Interviewer: What is the target, and where is its site?

Designer: It is a bacterial cupin type-2 domain-containing protein. A nanobody is modelled against strands, loops and a short helix, drawn mostly from the two ends of the target chain. All structures and binding outcomes here are computed, not measured.

Interviewer: The target sequence is: MLTRTLSDCEEFVAGDHTVLRELLHPDKQAAKVGYSLAHGKLAAGRRSKWHVLKSSEVYYFIAGEGTFAIDGERCSVTAGSMVYVPPGAKQSLENTGTGDVEFLCLVDPAWRMEDESILE

The starting nanobody, numbered sequentially along its chain, is: QLQLVESGGGLVQAGGSMRLSCAASGFTGKYDMGWHRQAPGKQRELVAKILLDEAFLDDSVKGRFTISRDNTKNTVYLQMNSLKVEDTAVYYCAATVYDGRSSTDYWGQGTQVTVSS

Structure prediction before any mutation:
């Protein structure tokens, strides 16, 4: 059985300024998956830097309120929202609420440094 | 040790052209290079960034500016055409150095570009 608890995962500030904890990565855990999974949060009044990723990415929002932008399109997000980001699309998340925005990120193929570029 | 050296700024008339250069030294691993600018009384903003195999340009300069890279010299260029007075700013070369999921920005000293009417 492979299990990981969020509180045991190392917290770090990503290049886009979101605060992440990696839950699952096939290069780090013995799991037969092609994707990676991370937990993220973004404090009130903050916005992630615009970035692109060669992998596809799915955000599932757990808490908070925000605006998600993909290229020239924007949508509101709240708890229960899902956002699909196609490979190569420019993306940014803004926290428009008063508490943390929290989310899960599913990245397929699994996230690798070589696949990300920060635009700002 | 890590250095970004800009050159090519100065005074130009509206409608004119100018080319900026930025030479990078001491950088290793994965890094991206680009240009930002800061007009008087405004925040520094991205102008252009060159990714591994494509360029990003801010919408305000698309069609007028181009960015290119000479990998043999570790140098990026910003070609600025059809210059407007609003392009007047200090232009900064920047590098984003990646370390796992983190990144660090490095900045040159900046070069003044002044567009006169």
């Amino acid at each position: 059985m492979l299990t990981r608890t969020l509180s045991d995962c190392e917290e770090f500030v990503a290049g886009d300024h979101t605060v992440l904890r990696e839950l699952l990565h096939p290069d780090k855990q013995a799991a037969k998956v092609g994707y990676s999974l991370a937990h993220g949060k973004l404090a009130a009044g903050r916005r992630s830097k615009w970035h692109v990723l060669k992998s596809s990415e799915v955000y599932y929002f757990i808490a908070g309120e925000g605006t998600f932008a993909i290229d020239g399109e924007r949508c509101s997000v709240t708890a229960g929202s899902m956002v699909y980001v196609p490979p190569g699309a420019k993306q940014s998340l803004e926290n428009t609420g008063t508490g943390d925005v929290e989310f899960l990120c599913l990245v397929d193929p699994a996230w690798r440094m070589e696949d990300e570029s920060i635009l700002e | 040790q890590l250095q970004l050296v800009e050159s090519g700024g100065g005074l130009v008339q509206a409608g004119g052209s100018m080319r900026l250069s930025c030479a990078a030294s001491g950088f290793t691993g994965k890094y991206d290079m680009g240009w930002h600018r800061q007009a008087p009384g405004k925040q520094r903003e991205l102008v252009a960034k060159i990714l591994l195999d494509e360029a990003f340009l801010d919408d305000s300069v698309k069609g007028r500016f181009t960015i290119s890279r000479d990998n043999t010299k570790n140098t990026v260029y910003l070609q600025m055409n059809s210059l407007k007075v609003e392009d007047t700013a200090v232009y900064y070369c920047a590098a984003t150095v990646y370390d796992g999921r983190s990144s660090t920005d490095y900045w040159g000293q900046g070069t003044q570009v002044t567009v006169s009417s």

How do they meet?

Designer: Binder Lys30 in CDR1, Lys49 in CDR2 and Tyr98 in CDR3 hydrogen-bond to the backbone of the target's C-terminal stretch. Binder Arg101 lies against target Phe12, Leu20 and Trp111 and forms a salt bridge with Glu22. Each mutant is compared with its parent, the best design so far.

Interviewer: What does p.Leu51Asn + p.Tyr98Phe do to the binder?

Designer: Predicted binding is reduced. In the parent, Leu51 touches target Ser117 and Leu119, while Tyr98 bonds to the backbone of target Ile118. Phenylalanine lacks the hydroxyl, which may matter, but the mutant cannot be placed reliably.

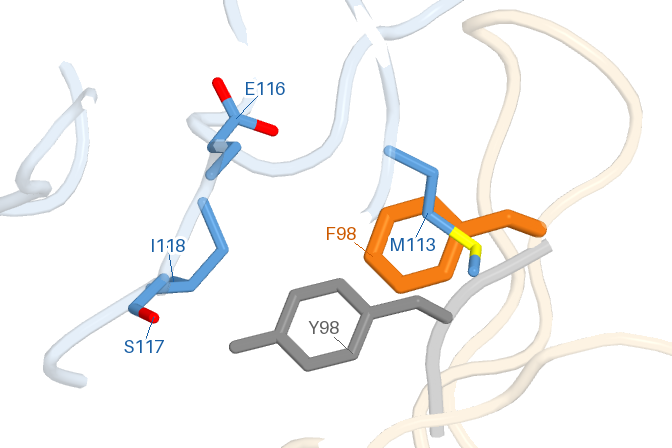
Replacement p.Tyr98Phe, old side chain gray and new orange, with target Met113, Ser117 and Ile118 in blue. Here and below, any dashes link polar atoms that lie close in one sampled model; the discussion ignores those that don't recur across predictions.

Interviewer: And p.Lys30Asn + p.Tyr98Pro?

Designer: This reduces predicted binding and leaves the pose uncertain. Asparagine may fall short of the target Met113 and Glu116 backbone that Lys30 reaches, and proline offers neither tyrosine's aromatic ring nor its hydroxyl.

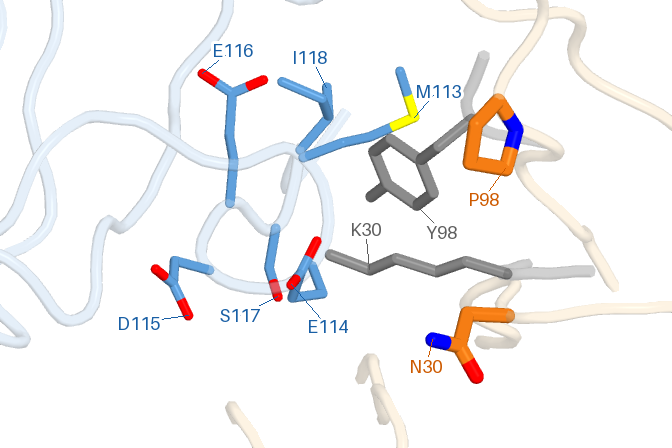
Replacements p.Lys30Asn + p.Tyr98Pro beside target Met113 through Ile118.

Interviewer: What about p.Phe56Tyr + p.Ser103Ala?

Designer: Predicted binding is improved, making this the parent. The pose shifts: Tyr56 keeps contact with target Leu119 but leaves Lys90, and Ala103 gains a backbone hydrogen bond with target Val13. Binder Arg101 pairs with target Glu57, while Lys30 loses its backbone bonds. Neither replacement can be credited alone.

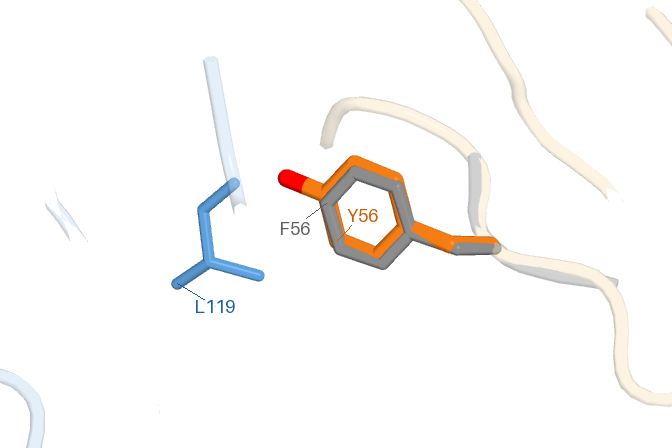
Replacement p.Phe56Tyr near target Leu119, with the old binder overlaid on the new pose.

Interviewer: How does p.Tyr98Asn + p.Arg101Leu fare?

Designer: Predicted binding is greatly reduced, with no dependable pose. The parent's Tyr98 rests on target Met113, and its Arg101 pairs with target Glu57. Removing both the ring and the charge plausibly weakens these separate patches.

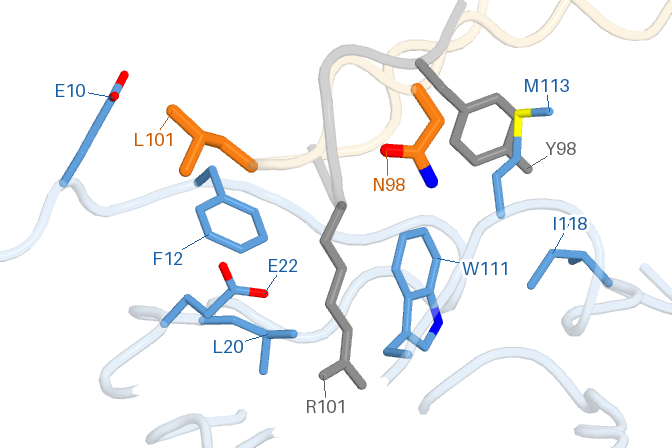
Replacements p.Tyr98Asn + p.Arg101Leu on the parent's pose, near target Phe12, Trp111 and Met113.

Interviewer: And p.Leu51Ala + p.Ser102Gly?

Designer: Predicted binding is greatly improved, and both carry forward. The new residues only graze the target, but the pose shifts, and binder Lys30 now bonds to target Ser117 and the Glu116 backbone. The bonds to target Glu57 and Val13 disappear. Smaller residues may let the loops settle more favorably.

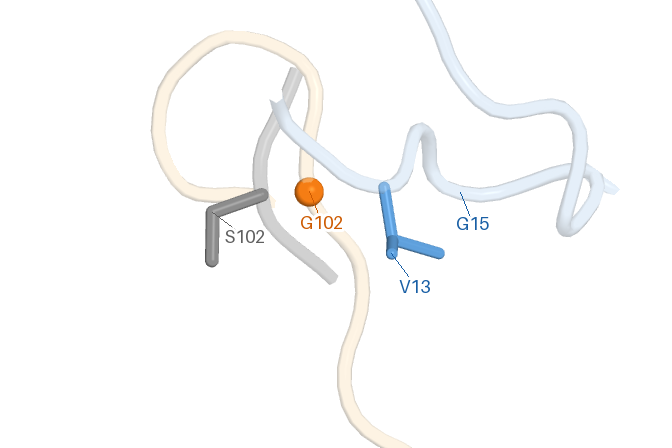
Replacement p.Ser102Gly near target Val13 and Gly15, with the old binder overlaid on the new pose.

Interviewer: What happens with p.Tyr98Phe + p.Arg101Tyr?

Designer: There is a large reduction in predicted binding. Phe98 still touches target Met113 and Ile118 but loses Ser117 and the Ile118 backbone bond. Tyr101 adds packing and trades the salt bridge with target Glu22 for a hydrogen bond. Either lost polar interaction could be responsible.

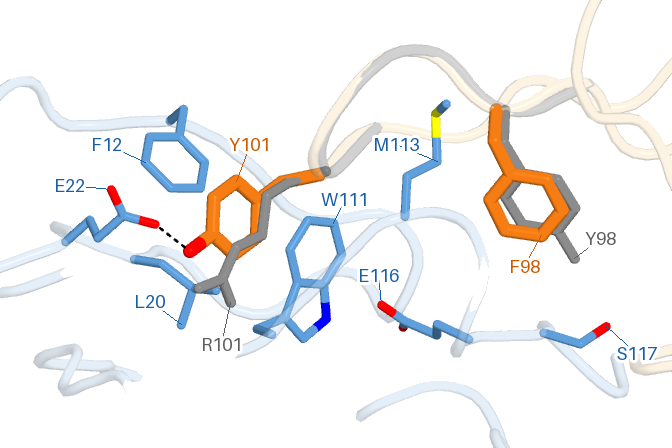
Replacements p.Tyr98Phe + p.Arg101Tyr among target Phe12, Glu22, Trp111 and Met113.

Interviewer: And p.Tyr98Val + p.Arg101Leu?

Designer: Predicted binding is sharply reduced, and the placement is unreliable. Both new side chains are hydrocarbons, unable to reproduce the hydrogen bond to target Ile118 or the salt bridge with Glu22.

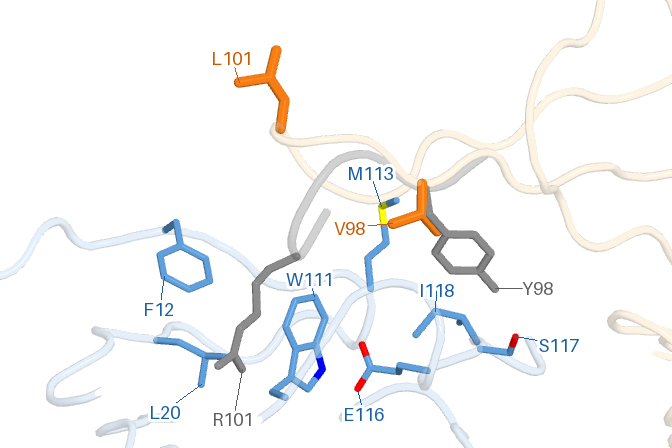
Replacements p.Tyr98Val + p.Arg101Leu on the parent's pose, near target Phe12, Trp111 and Ile118.

Interviewer: What about p.Asp99Ser + p.Arg101Tyr?

Designer: This improves predicted binding and becomes the parent. Binder position 99 only brushes target Met113, before and after. Tyr101 retains arginine's contacts with target Phe12, Trp111 and the Gly15 backbone, adds Ala14 and Leu20, and hydrogen-bonds to Glu22. A ring with a polar tip seems to suit this largely hydrophobic patch. That points to Phe98 as the earlier liability, although Ser99 may contribute here.

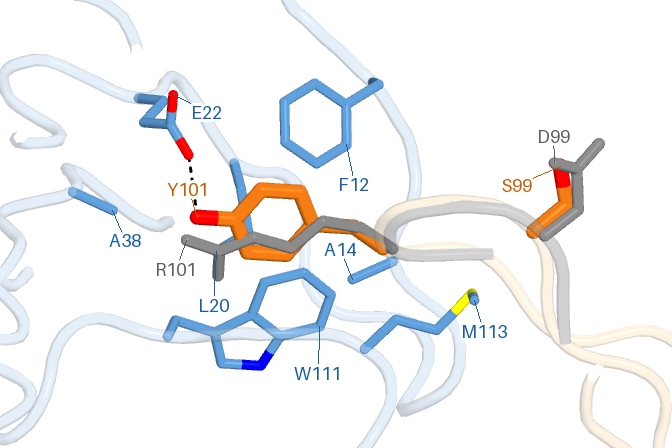
Replacements p.Asp99Ser + p.Arg101Tyr with target Phe12, Ala14, Leu20, Glu22, Trp111 and Met113.

Interviewer: How about p.Tyr98Leu + p.Tyr101His?

Designer: Predicted binding is greatly reduced, and no trustworthy pose emerges. Leucine's side chain cannot hydrogen-bond to target Ile118, and histidine probably covers less of target Phe12, Leu20 and Trp111.

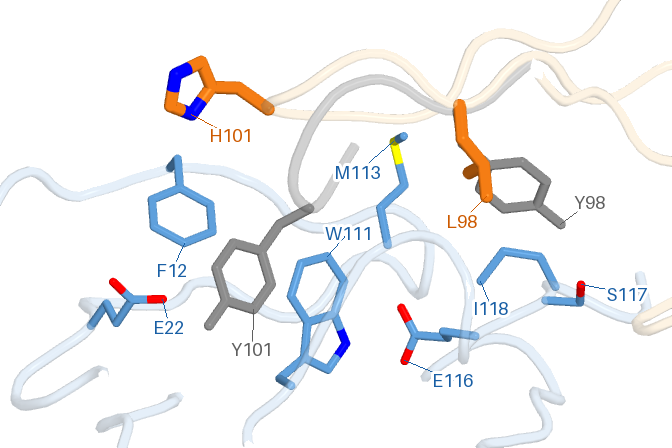
Replacements p.Tyr98Leu + p.Tyr101His on the parent's pose, near target Phe12, Trp111 and Ile118.

Interviewer: And the reverse, p.Tyr98His + p.Tyr101Leu?

Designer: Again predicted binding is strongly reduced, with the pose in doubt. Histidine may be too short to reach the target Ile118 backbone, while leucine has no hydroxyl for target Glu22.

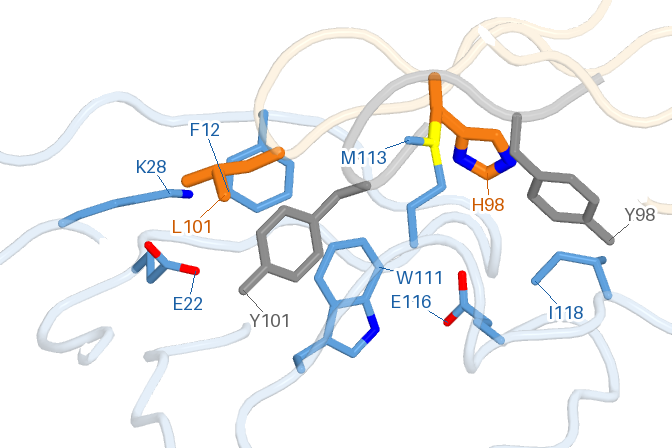
Replacements p.Tyr98His + p.Tyr101Leu beside target Phe12, Glu22, Met113 and Ile118.

Interviewer: What does p.Lys30Asp + p.Ala103Val do?

Designer: It greatly reduces predicted binding and leaves the geometry unresolved. Lys30 donates hydrogen bonds near target Glu114 and Glu116, where aspartate would probably be repelled. Ala103 has little target contact, so valine's share is unclear.

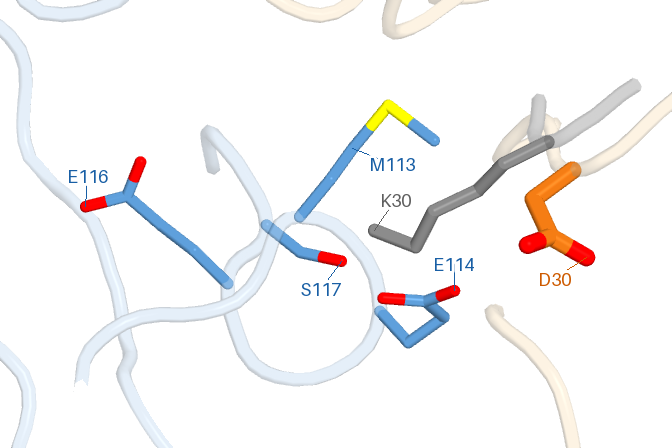
Replacement p.Lys30Asp on the parent's pose, with target Met113, Glu114, Glu116 and Ser117.

Interviewer: And p.Lys49Tyr + p.Tyr101Ser?

Designer: Predicted binding is much reduced, without a credible pose. Binder Lys49 bonds to the target Ile118 backbone and touches Leu119, an arrangement a rigid ring may not match. Serine probably leaves the patch around target Phe12 uncovered.

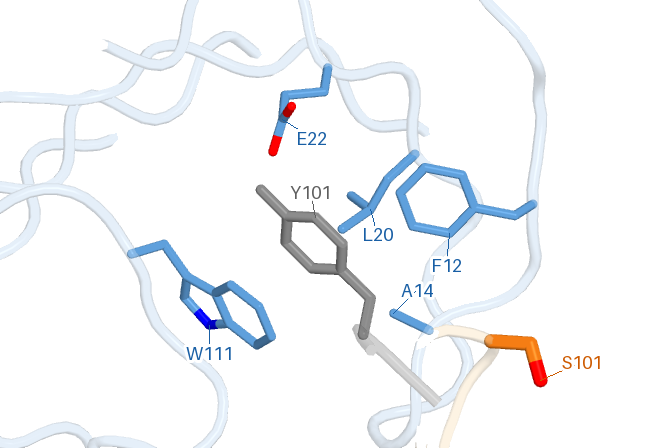
Replacement p.Tyr101Ser on the parent's pose, with target Phe12, Leu20, Glu22 and Trp111.

Interviewer: What about p.Lys30Tyr + p.Tyr56Ile?

Designer: The pair heavily reduces predicted binding. It removes the amine suited to bonding with the target backbone and the ring lying against target Lys90 and Leu119. With the mutant's placement uncertain, either loss could matter.

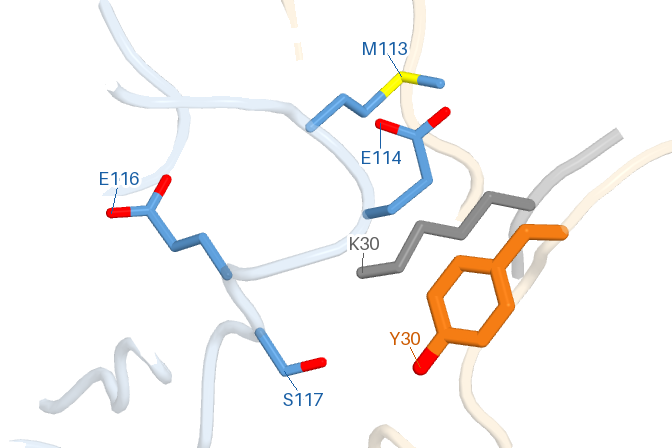
Replacement p.Lys30Tyr on the parent's pose, near target Met113, Glu116 and Ser117.

Interviewer: How does p.Ala51Val + p.Leu52Asn compare?

Designer: Predicted binding is reduced. Val51 gains packing against target Ser117 and Leu119. However, Leu52 sits against target Val52, Lys54 and Asp115 through Ser117, whereas Asn52 merely skims Lys54 and Ser117. That loss likely outweighs any gain.

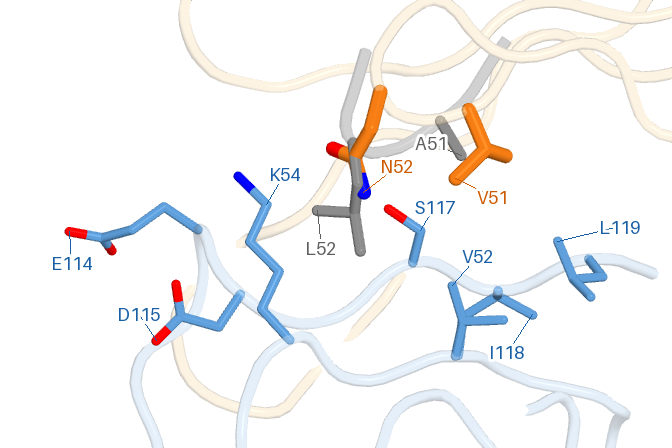
Replacements p.Ala51Val + p.Leu52Asn beside target Val52, Lys54, Ser117 and Leu119.

Interviewer: And p.Ser99Tyr + p.Gly100Ile?

Designer: Predicted binding is greatly reduced. Both positions scarcely meet the target before or after, but binder Tyr101 loses target Leu20 and its Gly15 bond, and Lys30 loses its bond to target Met113. Added bulk or the loss of glycine's flexibility may distort CDR3.

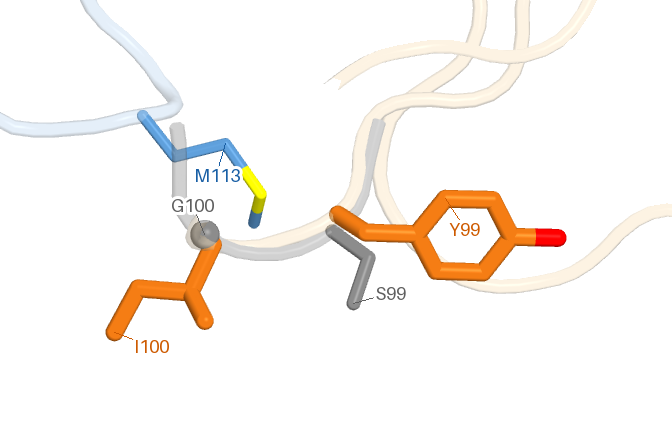
Replacements p.Ser99Tyr + p.Gly100Ile near target Met113.

Interviewer: What happens with p.Lys30Tyr + p.Leu57Tyr?

Designer: Predicted binding is sharply reduced. Tyr30 keeps the packing and the bond to target Glu116, but loses the bonds to Met113 and Ser117. Binder position 57 makes no consistent contact either way, so losing lysine is the likelier cause.

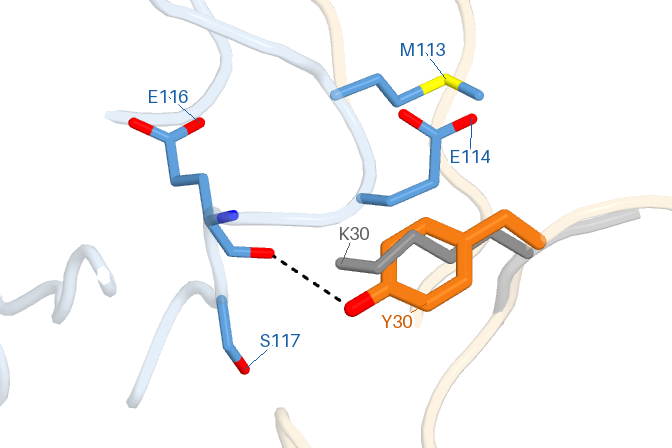
Replacement p.Lys30Tyr with target Met113, Glu114, Glu116 and Ser117.

Interviewer: Which design is best overall?

Designer: The one carrying p.Leu51Ala + p.Phe56Tyr + p.Asp99Ser + p.Arg101Tyr + p.Ser102Gly + p.Ser103Ala. Its predicted binding is greatly improved over the start, and its interface is modelled with confidence.

Its sequence is: QLQLVESGGGLVQAGGSMRLSCAASGFTGKYDMGWHRQAPGKQRELVAKIALDEAYLDDSVKGRFTISRDNTKNTVYLQMNSLKVEDTAVYYCAATVYSGYGATDYWGQGTQVTVSS

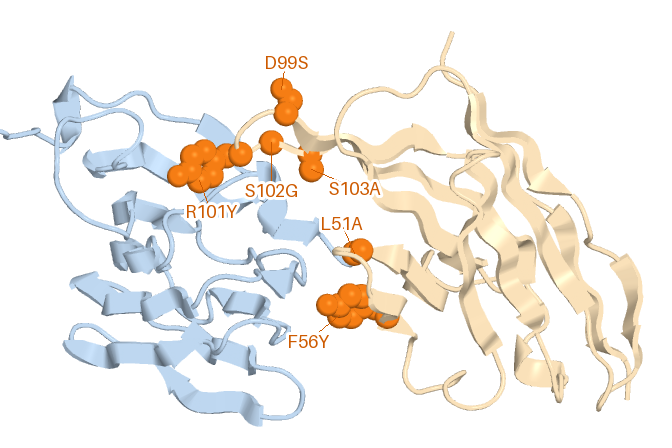
The whole final complex, target pale blue and binder pale orange, with side chains differing from the start as orange spheres.

Interviewer: What does this target want from a binder?

Designer: The predictions favor hydrogen-bond donors along the target's C-terminal backbone: binder Lys30 at the acidic stretch, and binder Lys49 and Tyr98 at target Ile118. They favor Tyr101 covering target Phe12, Leu20 and Trp111 while bonding to Glu22. Binder Leu46, Leu52 and Tyr56 supply further packing, Asp32 bonds to target Ser117, and Asp105 pairs with the target's own Lys49.

Small residues appear to suit binder positions 51, 99, 100, 102 and 103. Because replacements come in pairs, these individual preferences are inferences. The predictions argue against replacing Lys30 or Tyr98, shrinking position 101, making position 52 polar, or crowding positions 99 and 100.